Designing a minibinder for SdhE

The target is FAD assembly factor SdhE from Hyphomicrobiales.

Target sequence: MINDIENIRKKILFRSWHRGTKEMDLILGEFANNNVSDMDLEDLNKFQEFLNLSDPDLYKWIMTEDDSFPKEFESLFKKIISQKIS

Starting binder sequence: SKEKKLIRALKRIAEDYNAKDVEDYKRVLGDLLKLYSPDNADAFKKYVKGIDDVDDVLETIYQVVEDDEELSVDSFFDWIIDIFGDDLDDVLND

Computed backbone of the complex, before any changes:
């Protein structure tokens, strides 16, 4: 069980850093670096679903701060946008 | 063999994460190895300098882990399977 959750965190880190553009790699990778250790399993599963969203949609919602994102991910989008600025 | 299975798995992972040319393979596999063993990732990055063939890059990551006294190729392979096993079923079924 502990190995399963740590492997989930590592898979999320790897996926976040390999999005295919420099900007998205940095934003999602740095967010994952700062946050995945604090996430419980429910949060980690939500983040994995988030990472399945298309890269063009993620770029639109994060970089232009378009608020049309699916509301089930609202907490994640708000956190990511907040940490992008800092 | 386990060596061949590991190299196949590593190649599949790199391809799944957008590795196209040799420099992509170095970056993606180095990042992967860094999650498992940062010191081995540093060694890998030094050894792949100047390599221009993907198969040589894949062999290098195998050799770096094999040369480590504290780790084993078997442990690295088990770790790869633990993280990516669902995505690797068709590569690993022999």
């Amino acid at each position: 069980m502990i190995n399963d959750i740590e492997n989930i965190r590592k898979k999320i880190l790897f996926r976040s850093w390999h999005r295919g553009t420099k900007e998205m790699d940095l934003i999602l990778g740095e967010f994952a670096n700062n946050n995945v250790s604090d996430m419980d399993l429910e949060d980690l599963n939500k983040f994995q679903e988030f990472l399945n969203l298309s890269d063009p949609d993620l770029y639109k919602w994060i970089m232009t701060e378009d608020d049309s994102f699916p509301k089930e991910f609202e907490s994640l989008f708000k956190k990511i946008i907040s940490q992008k600025i800092s | 063999s386990k060596e061949k299975k590991l190299i196949r798995a590593l190649k599949r992972i790199a391809e799944d994460y957008n590795a196209k040319d040799v420099e992509d393979y170095k970056r993606v596999l180095g990042d992967l190895l860094k999650l498992y063993s940062p010191d081995n990732a540093d060694a890998f990055k030094k050894y792949v300098k100047g390599i221009d063939d993907v198969d040589d890059v894949l062999e290098t990551i195998y050799q770096v882990v094999e040369d480590d006294e504290e780790l084993s190729v078997d442990s690295f392979f088990d770790w790869i399977i633990d993280i990516f096993g669902d995505d690797l079923d068709d590569v690993l079924n022999d």

Every structure and binding outcome here comes from computation, not experiment.

1. Problem: In the starting design, our first template, Val28 of helix 2 rests against target Phe14. What does p.Val28Thr do? Solution: The mutant is a comparable predicted binder, so the template keeps valine. Thr28 contacts target Phe14 and His18, and its similar size may explain why little changes.

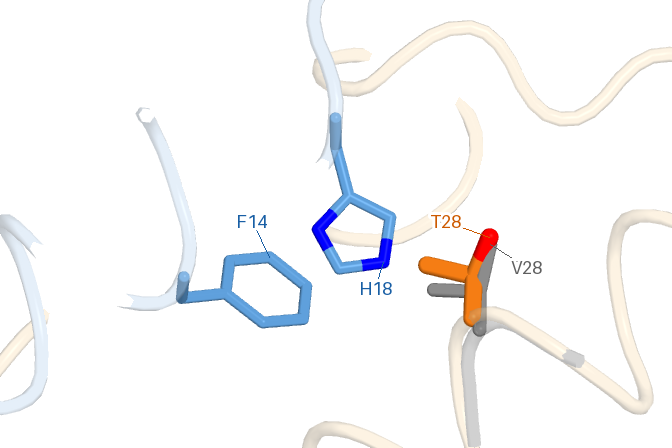
Binder p.Val28Thr beside target Phe14 and His18, with the old side chain gray, the new one orange and target residues blue. Only one of the repeated predictions is pictured each time, with dashes for its possible hydrogen bonds; the description keeps to bonds found in a majority of the models.

2. Problem: The binder's loop residue Tyr17 contacts target Phe14, Arg15 and His18, while its Ile83, in helix 5, meets target Asn7 and Lys11. How does p.Tyr17Ile/p.Ile83Val fare? Solution: It is a better predicted binder and becomes the template. Ile17 loses only target Arg15, and Val83 keeps both partners. These contacts do not explain the gain, and neither substitution can be credited alone.

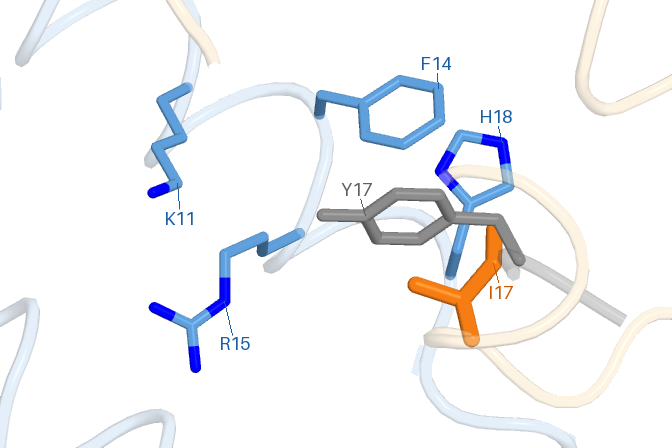
Binder p.Tyr17Ile with target Lys11, Phe14, Arg15 and His18.

3. Problem: Binder Val28 still lies against target Phe14. What follows from p.Val28Ala? Solution: A better predicted binder results, and alanine is carried forward. Ala28 only grazes target Phe14 and His18, so a smaller side chain may give these rings room to settle against the binder.

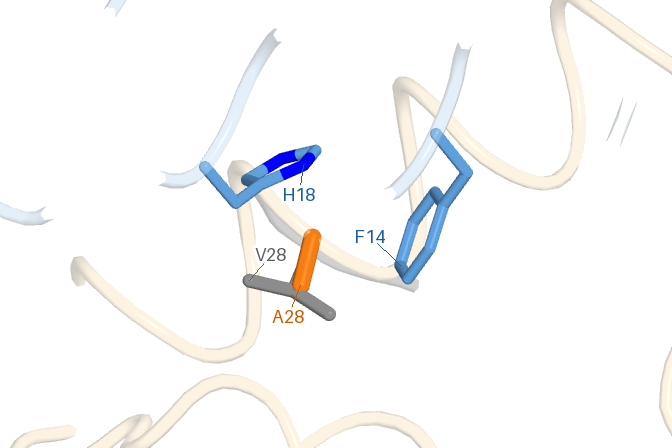
Binder p.Val28Ala with target Phe14 and His18.

4. Problem: Binder Leu32, in helix 2, contacts target Phe14, and binder Asp86, in helix 5, skims target Met1 and Ile2. What about p.Leu32Tyr/p.Asp86Ile? Solution: This mutant is a far poorer predicted binder and is dropped. It cannot be placed reliably on the target. Tyrosine may crowd target Phe14, although either substitution could be responsible.

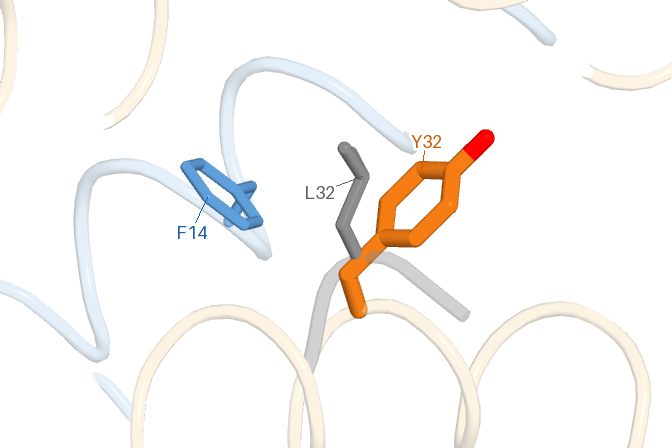
Binder p.Leu32Tyr with target Phe14.

5. Problem: In binder helix 2, Arg27 forms a salt bridge with target Asp25, hydrogen-bonds to the target Trp17 backbone and touches target His18. Binder Asp31 contacts target Phe14 and hydrogen-bonds to that same histidine. How does p.Arg27Gln/p.Asp31Ser compare? Solution: The template stays, as this is a poorer predicted binder. Gln27 merely brushes target His18, and Ser31 retains only target Phe14. Losing the salt bridge and both hydrogen bonds probably accounts for the decline.

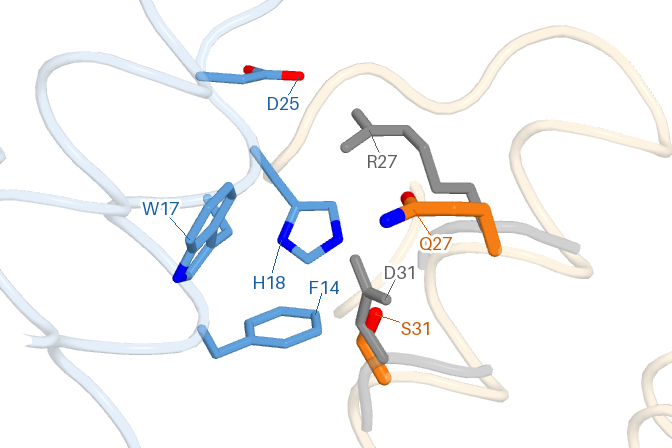
Binder p.Arg27Gln/p.Asp31Ser with target Phe14, Trp17, His18 and Asp25.

6. Problem: Binder Ile17 lies against target Phe14 and His18, while binder Asp82, in helix 5, scarcely reaches target Met1, Ile2 and Asn7. What does p.Ile17Lys/p.Asp82Asn bring? Solution: It gives a much poorer predicted binder and is discarded. No dependable model of the complex emerges. A charge beside target Phe14 may be unfavorable, but the two effects cannot be separated.

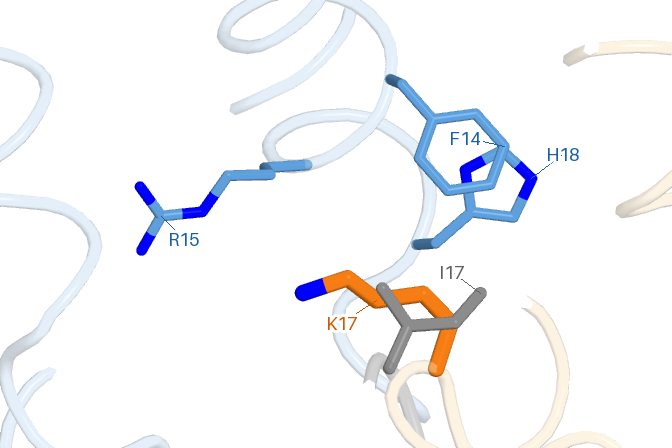
Binder p.Ile17Lys with target Phe14, Arg15 and His18.

7. Problem: Ile13, in binder helix 1, also contacts target Phe14. What happens with p.Ile13Trp? Solution: The mutant is a far poorer predicted binder, so isoleucine stays. Its placement on the target is uncertain, perhaps because the bulky indole cannot fit among the side chains around target Phe14.

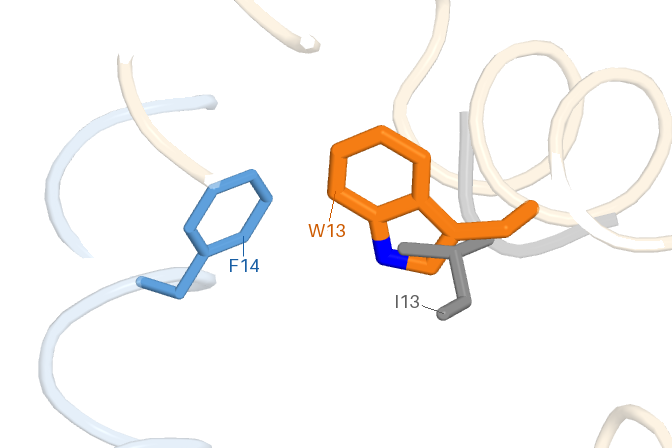
Binder p.Ile13Trp with target Phe14.

8. Problem: Binder Leu32 presses on target Phe14. How does p.Leu32Ala fare? Solution: It is a far poorer predicted binder and is set aside. Ala32 still touches target Phe14, but a methyl group presumably buries less of the ring and may leave a cavity.

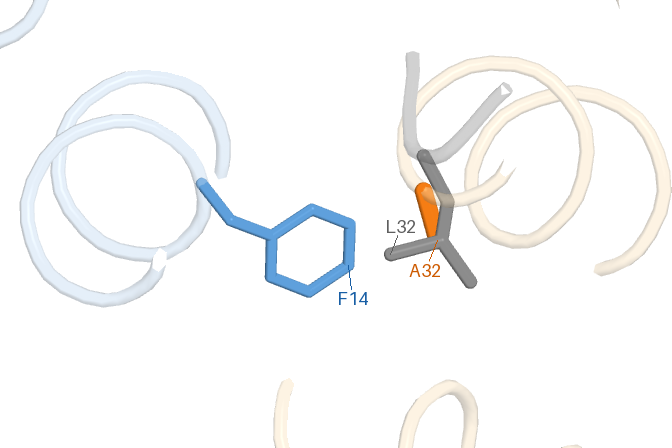
Binder p.Leu32Ala with target Phe14.

9. Problem: Binder Ile17 offers a branched side chain to target Phe14 and His18. What comes of p.Ile17Met? Solution: A much poorer predicted binder results, leaving the template unchanged. The modelled complex is unreliable. Hydrophobicity alone seems insufficient here, and flexible methionine may lack a suitable shape.

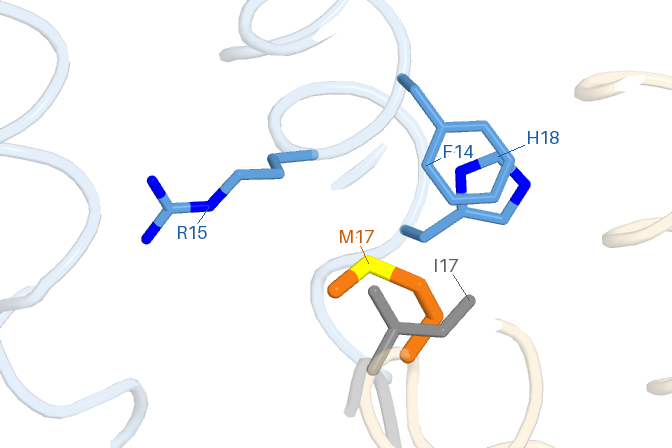
Binder p.Ile17Met with target Phe14, Arg15 and His18.

10. Problem: Phe84, in binder helix 5, sits against target Lys11 and Phe14. What is the effect of p.Phe84Ser? Solution: Phenylalanine stays, because the mutant is a far poorer predicted binder. No trustworthy bound arrangement is found. Small, polar serine probably leaves a gap in the hydrophobic surface.

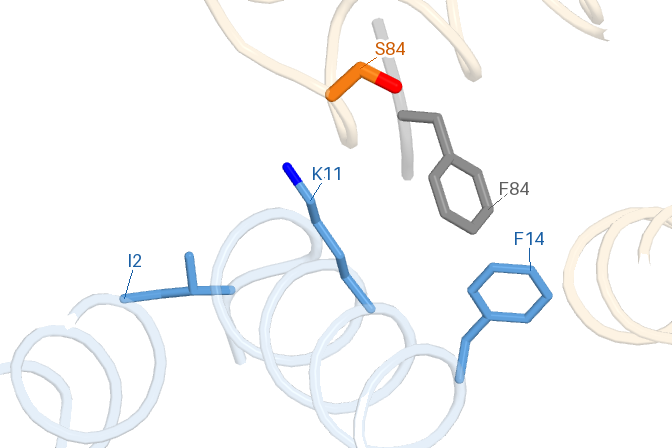
Binder p.Phe84Ser with target Ile2, Lys11 and Phe14.

11. Problem: Binder Ala28 makes only glancing contact with target Phe14 and His18. How does p.Ala28Gln compare? Solution: It is a much poorer predicted binder and is not kept. Its docking is uncertain, but the trend suggests limited space: alanine does best, valine and threonine are intermediate, and longer glutamine does worst.

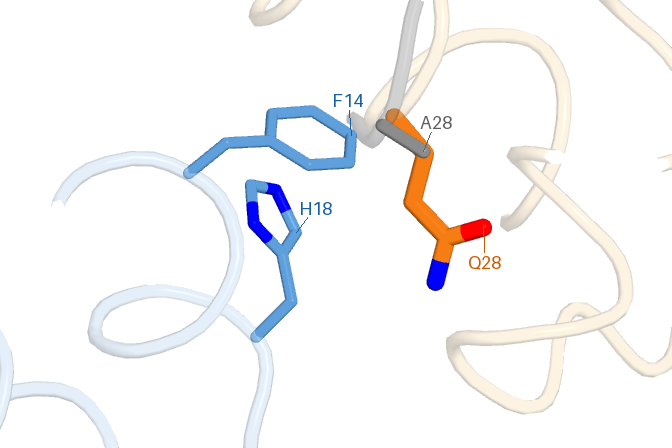
Binder p.Ala28Gln with target Phe14 and His18.

12. Problem: In binder helix 5, Phe84 contacts target Lys11 and Phe14, and Asp87 forms a salt bridge with that lysine. What does p.Phe84Leu/p.Asp87Glu do? Solution: The pair makes a far poorer predicted binder, and the template stands. The new contacts cannot be assigned with confidence. Losing the aromatic ring is a plausible cause, though this mutant does not isolate it.

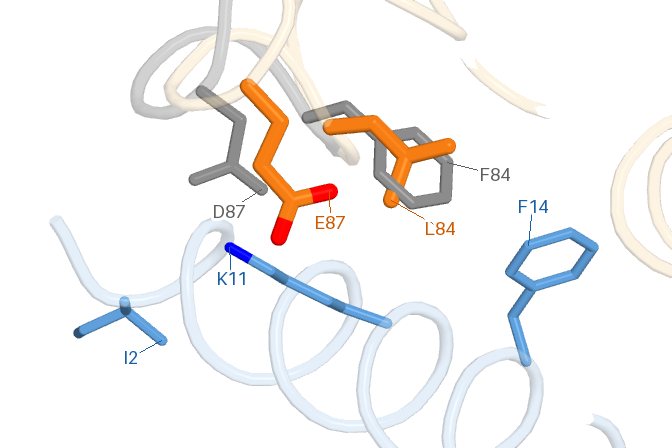
Binder p.Phe84Leu/p.Asp87Glu with target Ile2, Lys11 and Phe14.

13. Problem: Binder Ile17 touches target Phe14 and His18, whereas binder Leu58, in helix 4, has no consistent target partner. What follows from p.Ile17Tyr/p.Leu58Ala? Solution: This is a better predicted binder and the new template. Restored Tyr17 contacts target Phe14 and Arg15, while Ala58 still lacks a partner. Binder Asn18 gains hydrogen bonds to the backbone of target His18 and Arg19, plus contact with target Gly20. A better-seated loop may explain the gain, but either substitution could contribute.

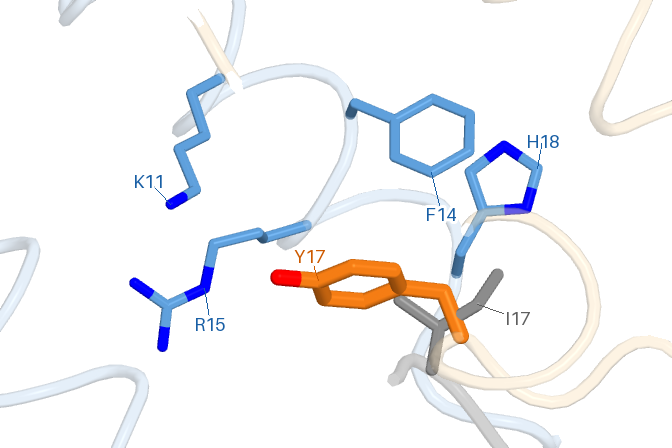
Binder p.Ile17Tyr with target Lys11, Phe14, Arg15 and His18.

14. Problem: Binder Leu32 remains against target Phe14. What about p.Leu32Thr? Solution: The mutant is a poorer predicted binder, so leucine is retained. Thr32 hardly reaches target Phe14, and binder Ala28 loses contact with that ring. Hydrogen bonds from binder Arg27 to target His18 and binder Trp79 to target Asn7 also disappear. A shorter, more polar side chain appears to loosen the wider interface.

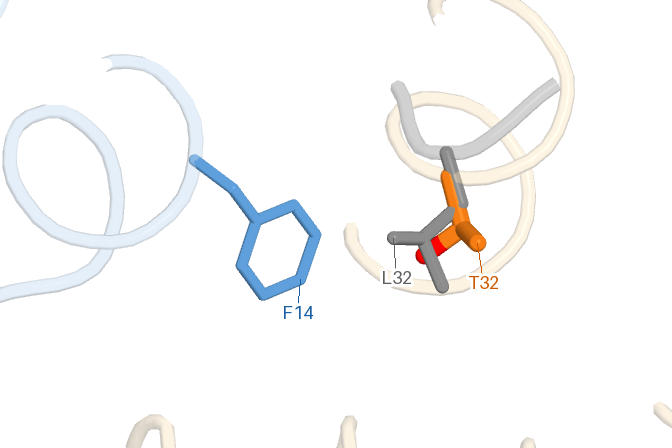
Binder p.Leu32Thr with target Phe14.

15. Problem: Binder Phe84 presents its ring to target Lys11 and Phe14. How does p.Phe84Met fare? Solution: It yields a poorer predicted binder and is dropped. Met84 keeps both partners, but binder Arg27 lets go of target His18, and binder Trp79 loses its hydrogen bond to target Asn7. Together with the serine and leucine mutants, this suggests that the large, flat ring matters.

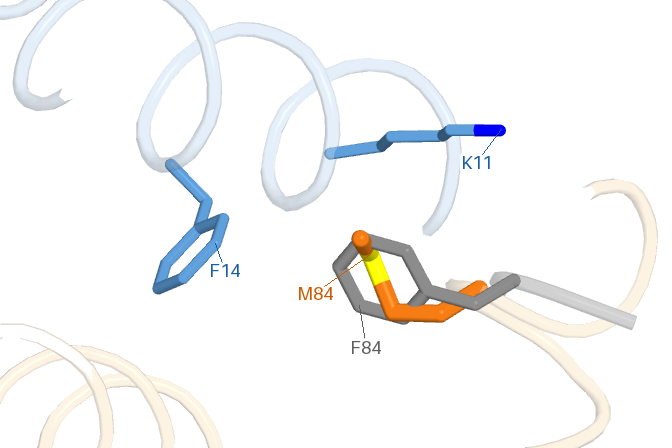
Binder p.Phe84Met with target Lys11 and Phe14.

16. Problem: Leu35, in binder helix 2, contacts target Lys10, Leu13 and Phe14, with a backbone hydrogen bond to the lysine. What happens with p.Leu35Met? Solution: Leucine stays, since the mutant is a poorer predicted binder. Met35 loses that bond and its contact with target Leu13. Binder Val83 newly touches target Lys10, but binder Asn18, Arg27 and Trp79 lose hydrogen bonds to target Arg19, His18 and Asn7, respectively. Branched leucine may seat the helix more precisely.

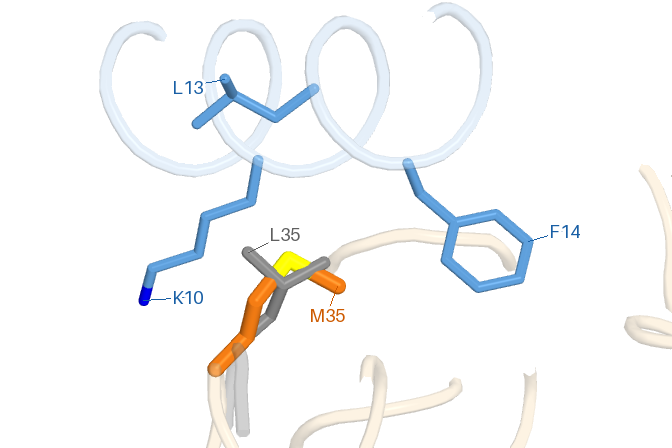
Binder p.Leu35Met with target Lys10, Leu13 and Phe14.

17. Problem: Binder Asp87 pairs its charge with target Lys11. What does p.Asp87Glu do alone? Solution: It makes a better predicted binder, which becomes the template. Glu87 keeps the salt bridge, and binder Asp86 now also pairs with target Lys11. The extra reach may let both acids share the lysine. This points to p.Phe84Leu as the liability in mutant 12, although the templates differ.

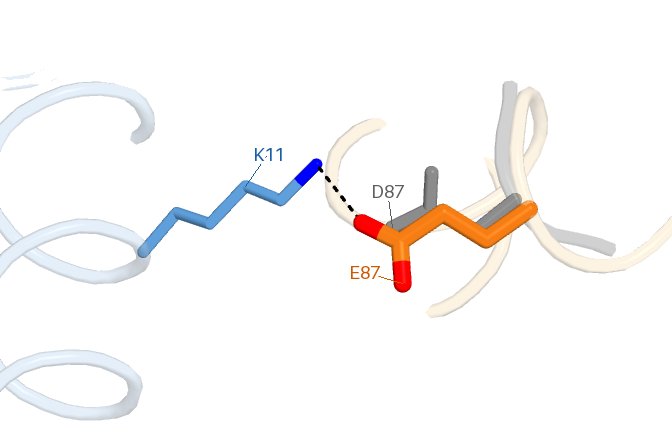
Binder p.Asp87Glu with target Lys11.

18. Problem: Binder Tyr17 lies against target Phe14 and Arg15. How does p.Tyr17Ser compare? Solution: It is a far poorer predicted binder, and tyrosine stays. Ser17 touches target Phe14 and His18 but not Arg15. Packing is also lost between binder Arg27 and target His18, and between binder Ala28 and target Phe14. Serine is probably too small to support this region.

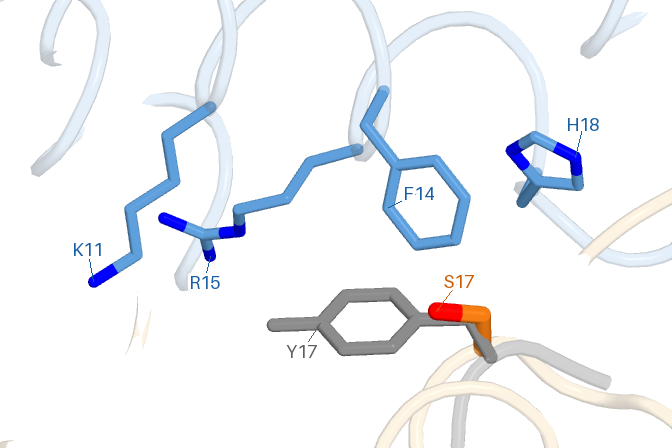
Binder p.Tyr17Ser with target Lys11, Phe14, Arg15 and His18.

The best design is mutant 17, a far better predicted binder than the start, with a confidently modelled interface. It carries p.Val28Ala/p.Leu58Ala/p.Ile83Val/p.Asp87Glu.

Final binder sequence: SKEKKLIRALKRIAEDYNAKDVEDYKRALGDLLKLYSPDNADAFKKYVKGIDDVDDVAETIYQVVEDDEELSVDSFFDWIIDVFGDELDDVLND

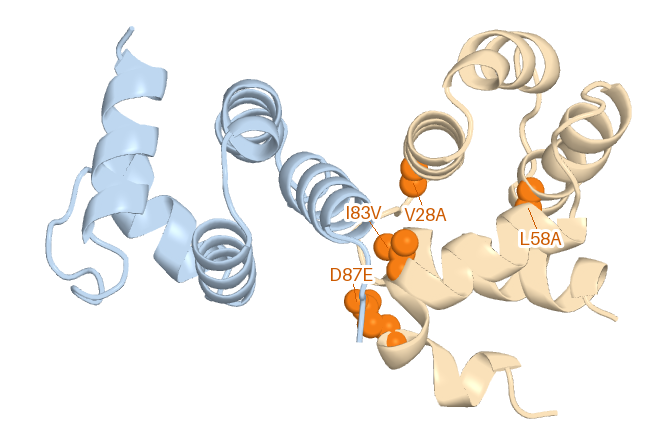
The final complex, with the target pale blue, the binder pale orange and side chains that differ from the start as orange spheres.

The predictions favor a closely fitted hydrophobic cradle around target Phe14. On the binder, this means branched aliphatic Ile13, Leu32 and Leu35, aromatic Phe84 and small Ala28. Position 17 accommodates tyrosine or isoleucine, with tyrosine in the best design.

Around that cradle, the favored models place polar partners. Binder Arg27 pairs with target Asp25, binder Asp31 hydrogen-bonds to target His18, and binder Asn18 holds the target loop's backbone. In binder helix 5, Trp79 and Val83 meet target Asn7, while acidic Asp86 and Glu87 share target Lys11. Binder Asn18 and Trp79 are never varied, so their importance is inferred from contacts alone.

The predictions disfavor added bulk at binder positions 13 and 28, small side chains at 17 and 32, loss of the ring at 84, and removing the charges at 27 and 31 together. Methionine falls short at 17, 35 and 84, suggesting that this target wants a matching shape as well as a hydrophobic surface.